# Designing a nanobody against YafQ

The target is the mRNA interferase YafQ from unclassified Candidatus Kentron.

Target sequence: MTHLSSRAGNKQIKEHKRFRQDLKRVLSRGYPLGKLKTVVSLLLEAEPLQAAHRDHALKGHYTGARECHIAPDWLLVYRVQDDVLHLLRTGSHADLF

Starting nanobody, numbered sequentially along the chain: DVQLQESGGGLVQAGGSLRLSCAASGSIFDFLEVGWWRQAPGKEREFVARIFLGFRTSLADSVKGRFTISIDSAENTLALQMNRLKPEDTAVYYCFASGDRQYWGQGTQVTVSS

Co-folded model of the target and the binder:
Amino acid sequence: MTHLSSRAGNKQIKEHKRFRQDLKRVLSRGYPLGKLKTVVSLLLEAEPLQAAHRDHALKGHYTGARECHIAPDWLLVYRVQDDVLHLLRTGSHADLF
Amino acid sequence: DVQLQESGGGLVQAGGSLRLSCAASGSIFDFLEVGWWRQAPGKEREFVARIFLGFRTSLADSVKGRFTISIDSAENTLALQMNRLKPEDTAVYYCFASGDRQYWGQGTQVTVSS
Repeated sequence: MTHLSSRAGNKQIKEHKRFRQDLKRVLSRGYPLGKLKTVVSLLLEAEPLQAAHRDHALKGHYTGARECHIAPDWLLVYRVQDDVLHLLRTGSHADLF
Repeated sequence: DVQLQESGGGLVQAGGSLRLSCAASGSIFDFLEVGWWRQAPGKEREFVARIFLGFRTSLADSVKGRFTISIDSAENTLALQMNRLKPEDTAVYYCFASGDRQYWGQGTQVTVSS
């Protein structure tokens, strides 16, 4: 068993079914997995993202979630709840919106 | 093309331990997920354990507390430590990696005698 809920950084990930589908699509396009891993690592450790990631809260249908840019046209939609990092969606703006 | 090669299978008495390894021809960290599935005679292949994005480990309920999955970055291998083995664990164990497509090893036999 890995860590139970921990205040210092997000120790658990929940990859939602739609996120897994989105990820297969972006990987088939040759998107570099290493950039996603870097952003997810920062989120797990609750470290600040860089300005270039343009991290911000979402509204409407995605209220409670956040969005950041893994790369200029590569988005990650996520939510941190109860010390779990929920990976909700990923892809280009056109893919998601 | 990616090749996966399992090793470490064999015959062991109930209560014993085995460590399976899987070598990959490319970097194991370049996959979305890596893991282990198993297939007993006459049954469907079933999930055992995986590591997603190099961080998130998941194990089937039937093996939680007994099996541990890990990556050895220095050796570029995926490992499955199997403790307190039961006859029900008898199966061919397959290494699995997923990225742009799915890759499977040839399998290694684990036999647990009562």

All structures and binding outcomes here come from computation, and none has been measured.

## CDR1 and CDR2 along the target's helices

We begin with p.Phe31Tyr/p.Leu32Phe/p.Leu53Phe. The binder's Phe31 grazes target Leu33 and Lys37, its Leu32 rests on target Leu23, and its Leu53 lies against target Lys37. The mutant ranks worse, and we keep the starting sequence. No reliable pose emerges. Enlarging three side chains at once may crowd the interface, but we cannot blame any one of them.

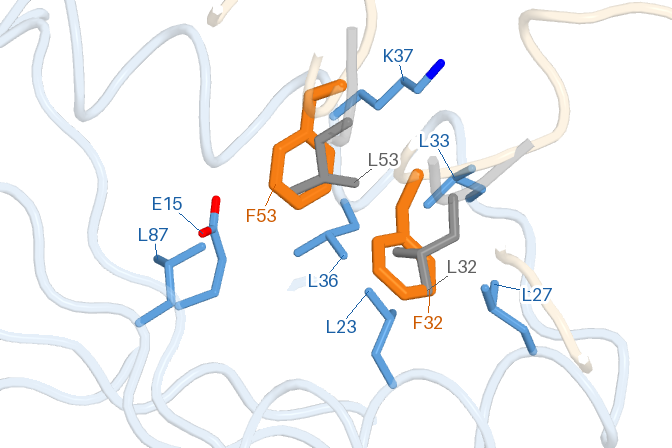
p.Leu53Phe and p.Leu32Phe near target Leu23, Leu33 and Lys37, with old side chains in gray, new ones in orange and target residues in blue. Dashes in these pictures mark polar contacts in a single prediction; the text counts only contacts that most of the models share.

Now take p.Arg56Gln, in CDR2. The arginine packs against target Ile13 and hydrogen-bonds to its backbone. The predicted effect is positive, so this becomes the parent sequence. Glutamine keeps the packing without the hydrogen bond, while the binder's Ser98 gains a bond to target Arg20. Shedding a positive charge may help against a target rich in lysine and arginine.

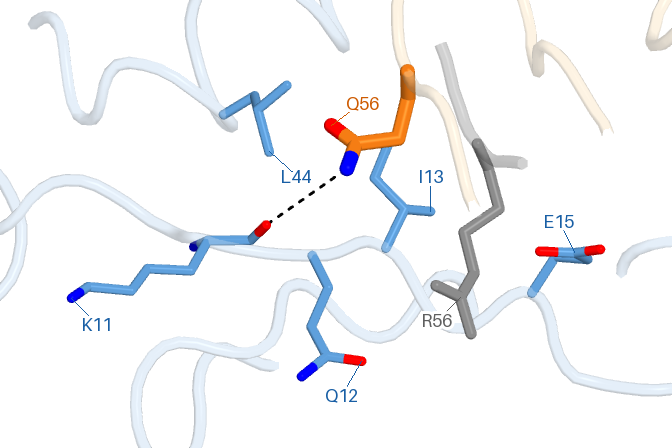
p.Arg56Gln with target Lys11, Gln12 and Ile13.

Next door, p.Phe55Asn replaces a ring that sits on Ser41 and Leu44 of a target helix. The calculation strongly disfavors it. The mutant cannot be placed with confidence, and a small polar amide is probably a poor cover for this largely nonpolar patch.

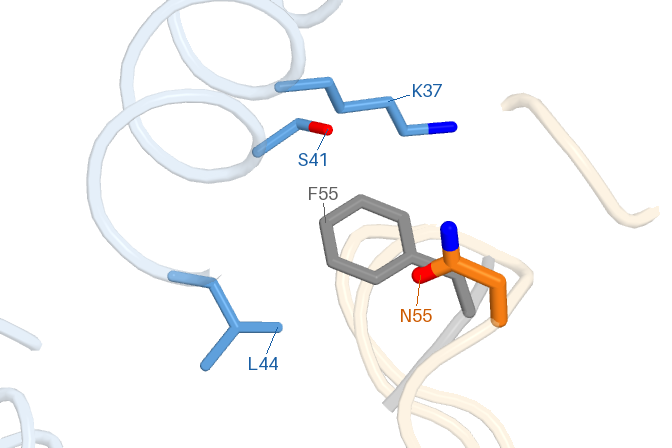
p.Phe55Asn laid onto the earlier design's pose, with target Lys37, Ser41 and Leu44.

With p.Phe29Tyr/p.Asp30Leu/p.Gly99Asp we visit the rim. The binder's Phe29 skims target Leu33 and Lys37, Asp30 skims target Leu33, and Gly99 just reaches target Lys24 and Leu27. The ranking hardly moves, and the parent sequence stays. Tyr29 touches as lightly as before, and Leu30 and Asp99 find no lasting partner, so these side chains seem to contribute little.

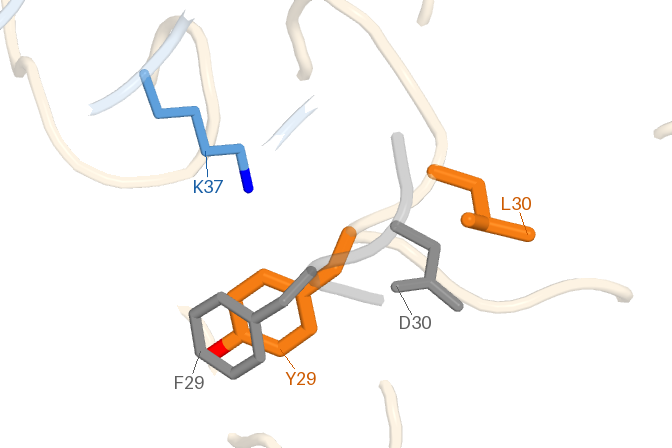
p.Phe29Tyr and p.Asp30Leu beside target Lys37.

Consider p.Glu33Val/p.Phe52Pro/p.Phe55Ile. The binder's Glu33 forms a salt bridge with target Arg20, close to the like-charged target Glu15. Phe52 covers target Ile13, Glu15 and Leu87, and Phe55 covers target Ser41 and Leu44. This combination is predicted to be harmful and has no dependable pose. It removes a charge pair and two rings, and any of those losses could matter.

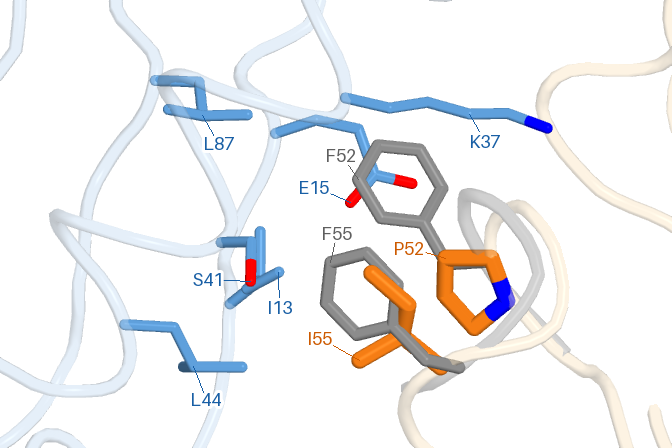
p.Phe55Ile and p.Phe52Pro laid onto the earlier design's pose, with target Ile13, Glu15, Ser41 and Leu44.

What about p.Phe55Trp, a larger ring where phenylalanine meets target Ser41 and Leu44? It ranks worse, and again the pose is uncertain. Being nonpolar is apparently not enough here, and the indole may be too bulky.

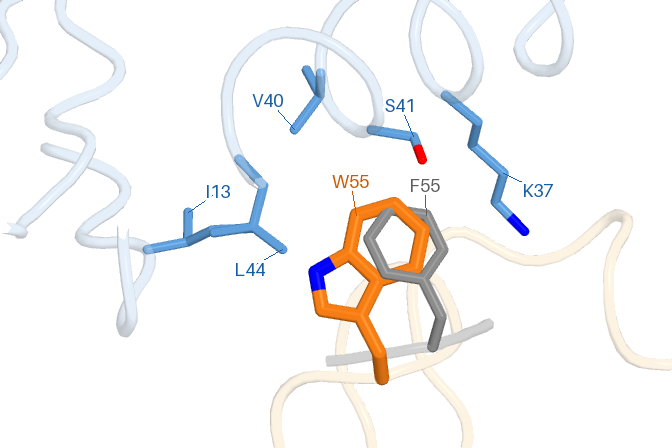
p.Phe55Trp with target Ile13, Val40, Ser41 and Leu44.

Back in CDR1, we try p.Leu32Phe alone, where leucine touches target Leu23. The calculation strongly favors it, and we carry it forward. The ring spreads across target Leu23, Lys24, Leu27 and Leu33, probably filling nonpolar space that leucine left open. Elsewhere, the binder's Phe55 reaches target Val40, Asp100 meets target Ser28, and Gln56 bonds to the backbone of target Ile13, though Ser98 loses its bond to target Arg20. Our first mutant also contained Phe32, which suggests that its trouble involved the accompanying mutations.

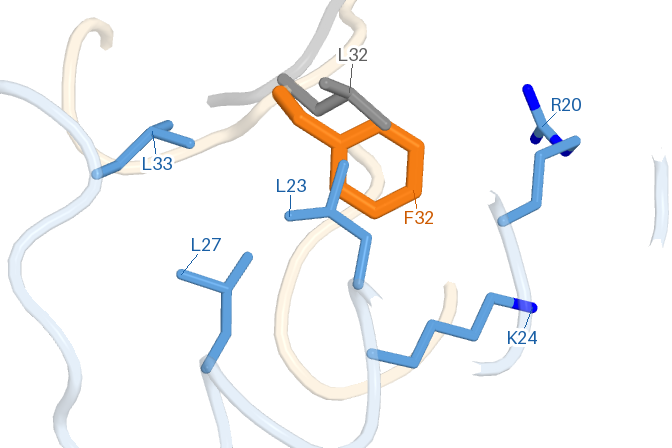
p.Leu32Phe among target Leu23, Lys24, Leu27 and Leu33.

## Around the target's Glu15 and Arg20

The mutation p.Phe52Tyr adds a hydroxyl to the ring lying on target Ile13 and Glu15. It is predicted to be harmless but no improvement, so we keep phenylalanine. Tyrosine preserves the packing and hydrogen-bonds to Glu15, while the binder's Arg50 loses its salt bridge to that same residue. The gain and the loss may cancel.

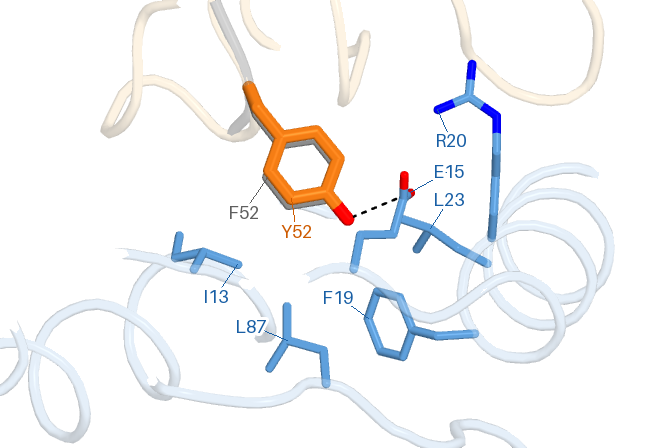
p.Phe52Tyr with target Ile13, Glu15 and Arg20.

In p.Glu33Lys we reverse the binder charge that pairs with target Arg20 and sits near target Glu15. The predicted effect is strongly negative. Lysine puts a positive charge beside Arg20 and makes no bridge to Glu15, so an attraction has likely become a repulsion.

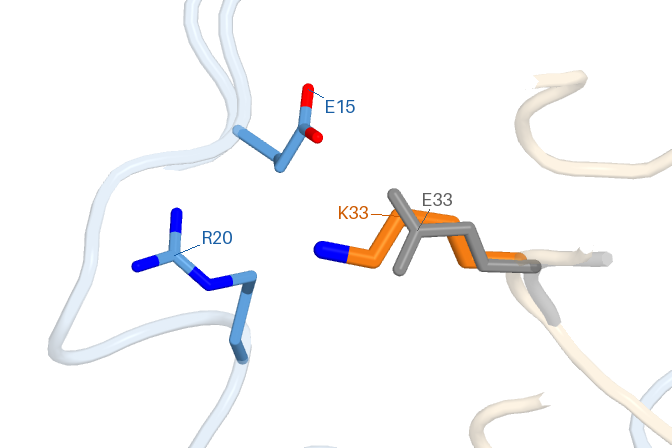
p.Glu33Lys with target Glu15 and Arg20.

The opposite reversal is p.Arg50Asp. This binder arginine bridges to target Glu15, although it also lies near the positive target Arg20. The mutant ranks worse. Aspartate holds no lasting contact, and new packing between the binder's Leu53 and target Leu36 does not compensate. The bridge seems to be worth more than the nearby like charge costs.

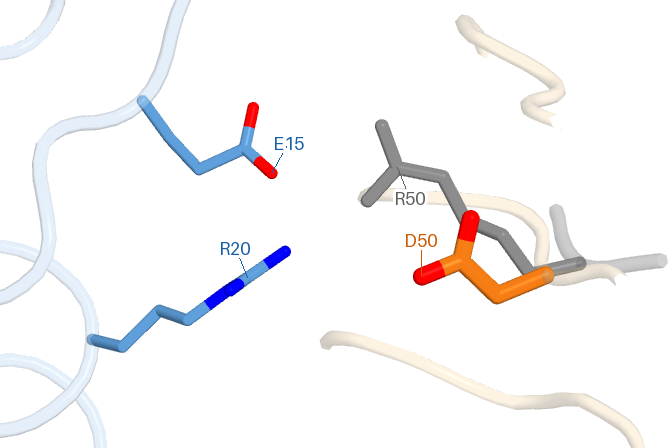
p.Arg50Asp with target Glu15 and Arg20.

Next comes p.Arg50Ile/p.Phe52Val/p.Asp100Glu. In the parent sequence, Arg50 pairs with target Glu15, Phe52 lies on target Ile13 and Glu15, and Asp100 touches target Ser28. The calculation disfavors the set. Ile50 has no steady partner and Val52 keeps only Glu15, while Glu100 extends to target Leu27 as well as Ser28. The CDR2 losses plausibly outweigh that extra reach, though we cannot separate them.

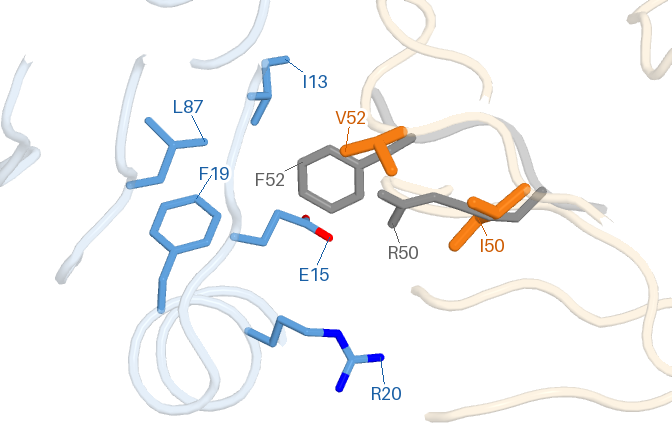
p.Phe52Val and p.Arg50Ile with target Ile13, Glu15 and Arg20.

## The CDR2 loop and its surroundings

We turn to p.Phe55Tyr, at a ring that now touches target Ile13, Lys37, Val40, Ser41 and Leu44. The predicted effect is neutral, and the parent sequence is unchanged. Tyrosine hydrogen-bonds to the backbone of Lys37 and still packs on Lys37, Ser41 and Leu44, but leaves Ile13 and Val40. A polar bond appears to be traded evenly for nonpolar contact.

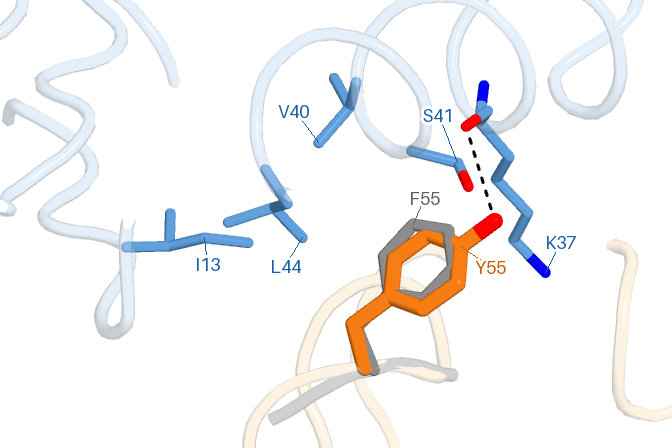
p.Phe55Tyr with target Lys37, Val40, Ser41 and Leu44.

With p.Phe52His, a smaller, polar ring replaces the one on target Ile13 and Glu15. This ranks far worse. Histidine touches and hydrogen-bonds to Glu15 but gives up Ile13. The binder also loses the Arg50 salt bridge and the contact of Asp100 with target Ser28. Tyrosine displaced that bridge too, at no net cost, so the missing packing may be the difference.

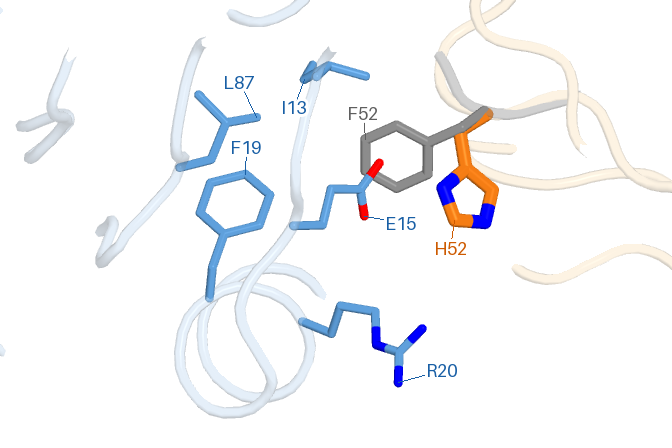
p.Phe52His with target Ile13, Glu15 and Leu87.

The mutant p.Phe31Leu/p.Phe55Leu/p.Gln102Asp alters all three CDRs. Phe31 brushes target Leu33 and Lys37, Phe55 spans the target patch of Ile13, Lys37, Val40, Ser41 and Leu44, and Gln102 just reaches target Lys24. It is predicted to be helpful and becomes the parent sequence. Leu31 still brushes Leu33, Leu55 holds Ile13, Val40 and Ser41, and Asp102 forms a salt bridge with Lys24. Target Arg20 also gains packing from the binder's Phe32 and a hydrogen bond from Ser98. The new bridge is an appealing explanation, but no mutant isolates it.

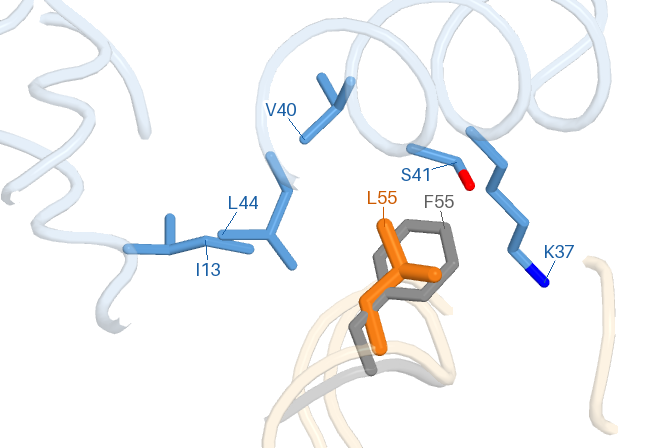
p.Phe55Leu with target Ile13, Val40 and Ser41.

From there we make p.Asp30Ser/p.Leu55Gly/p.Asp100Leu. Asp30 grazes target Leu33, Leu55 sits on target Ile13, Val40 and Ser41, and Asp100 rests on target Ser28. The mutant is strongly disfavored, and its modelled pose is different. Ser30 now bonds to target Glu15, Leu100 lies on target Glu15, Phe19 and Leu36, and Gly55 has no stable contact. Losing the side chain at 55 may release an anchor, although the other mutations could also drive the shift.

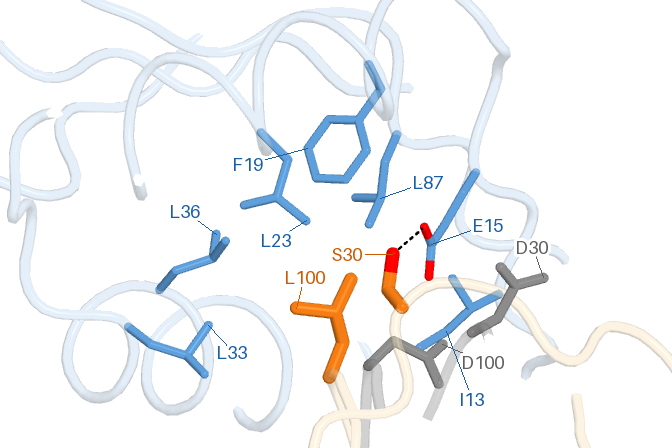
p.Asp100Leu and p.Asp30Ser, with the old binder laid onto the new pose, near target Glu15, Phe19 and Leu36.

## The edges of CDR1 and CDR3

Now p.Phe29Asn changes a binder residue whose backbone hydrogen-bonds to target Lys37. It ranks about level with the parent sequence, which we retain. Asparagine makes the same bond, as we might expect when the main chain does the work.

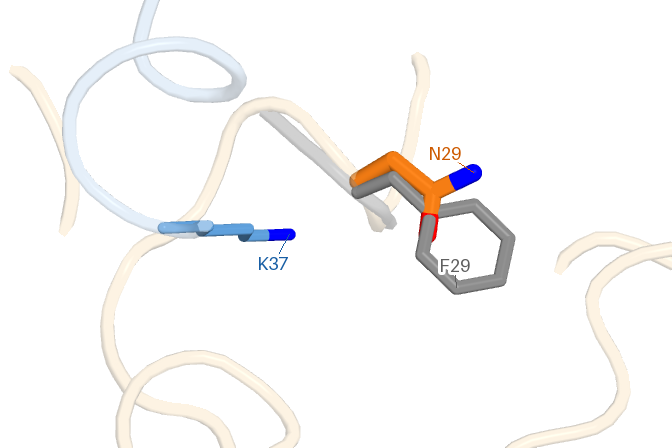
p.Phe29Asn beside target Lys37.

The mutation p.Phe29Leu puts an aliphatic side chain at that same backbone contact with target Lys37. The calculation is indifferent, and Phe29 stays. The bond persists, although the binder's Leu55 slips off target Ile13. With tyrosine, asparagine and leucine all tolerated, side-chain identity seems to matter little here.

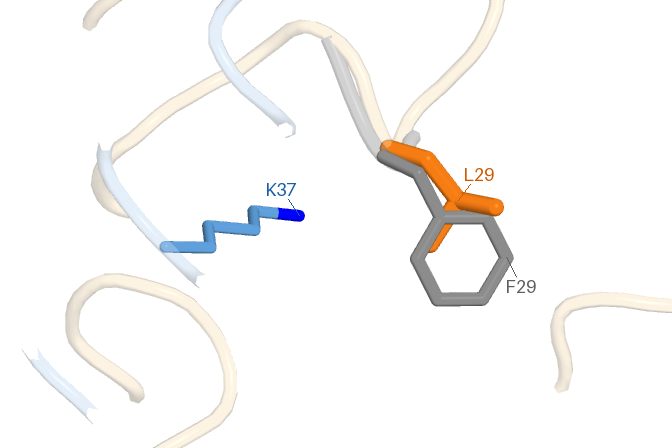
p.Phe29Leu beside target Lys37.

In CDR3, p.Arg101Asn replaces an arginine that only skims target Lys24. This is predicted to be harmless, with no gain to carry forward. Asparagine has no regular partner, and the binder's Leu55 again leaves target Ile13. Position 101 is probably too peripheral for its charge to count for much.

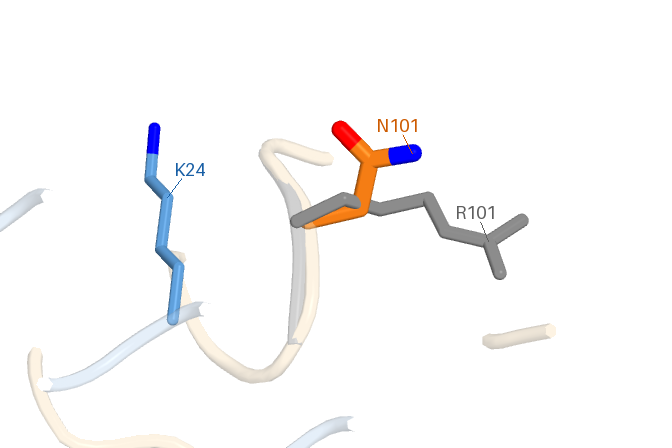
p.Arg101Asn near target Lys24.

## Facing the target's strands

In p.Phe52Asp, a carboxylate replaces the ring covering target Ile13, Glu15 and Leu87. The predicted effect is strongly negative. Aspartate scarcely reaches Ile13 and Glu15, the binder's Arg50 loses its bridge, and Leu55 loses target Ile13. The binder's Leu53 gains a backbone bond to target Glu15 and packing on target Phe19, but these do not make up the loss. Removing the ring and placing an acid near Glu15 probably both hurt.

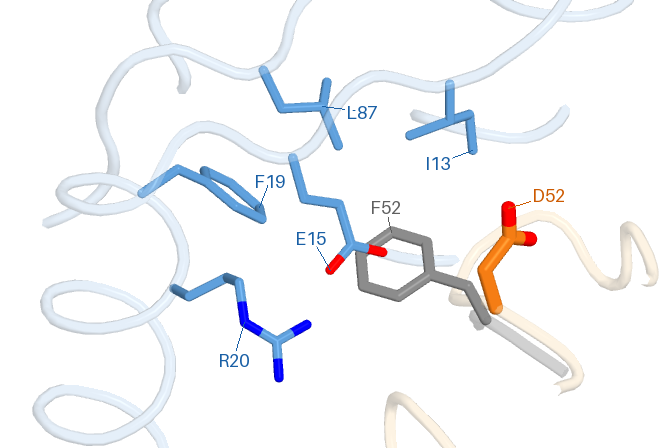
p.Phe52Asp with target Ile13, Glu15 and Leu87.

## What YafQ asks of a binder

The best design carries p.Phe31Leu/p.Leu32Phe/p.Phe55Leu/p.Arg56Gln/p.Gln102Asp. It ranks far better than the start, and its interface is predicted with confidence.

Final sequence: DVQLQESGGGLVQAGGSLRLSCAASGSIFDLFEVGWWRQAPGKEREFVARIFLGLQTSLADSVKGRFTISIDSAENTLALQMNRLKPEDTAVYYCFASGDRDYWGQGTQVTVSS

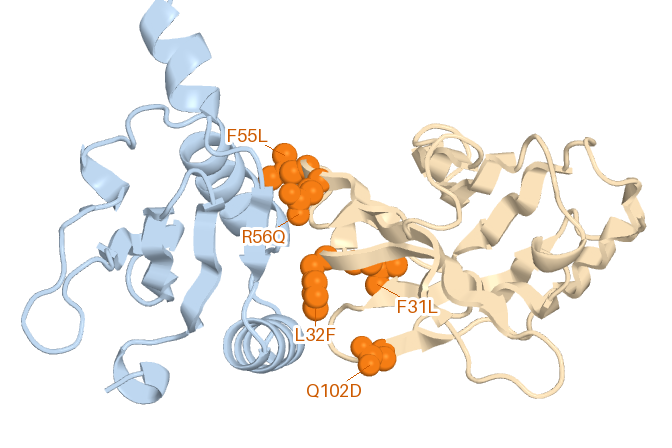
The whole final complex, with the target in pale blue, the binder in pale orange and the side chains that differ from the start as orange spheres.

The predictions favor nonpolar packing at three binder positions. Position 32 suits phenylalanine, lying across target Arg20, Leu23, Lys24, Leu27 and Leu33. Position 52 suits phenylalanine or tyrosine over target Ile13 and Glu15. Position 55, by target Val40 and Ser41, accepts phenylalanine or tyrosine, and leucine at least alongside its companion mutations.

Around these, the predictions favor matched charges: binder Glu33 against target Arg20, binder Arg50 against target Glu15 and, less certainly, binder Asp102 against target Lys24. Glutamine is preferred to arginine at 56, beside target Ile13, while positions 29 and 101 appear permissive.

They argue against reversing the charge at 33 or 50, against histidine or aspartate at 52, and against asparagine or tryptophan at 55. In these models, a new hydrogen bond brings no gain when it displaces good packing or an existing salt bridge.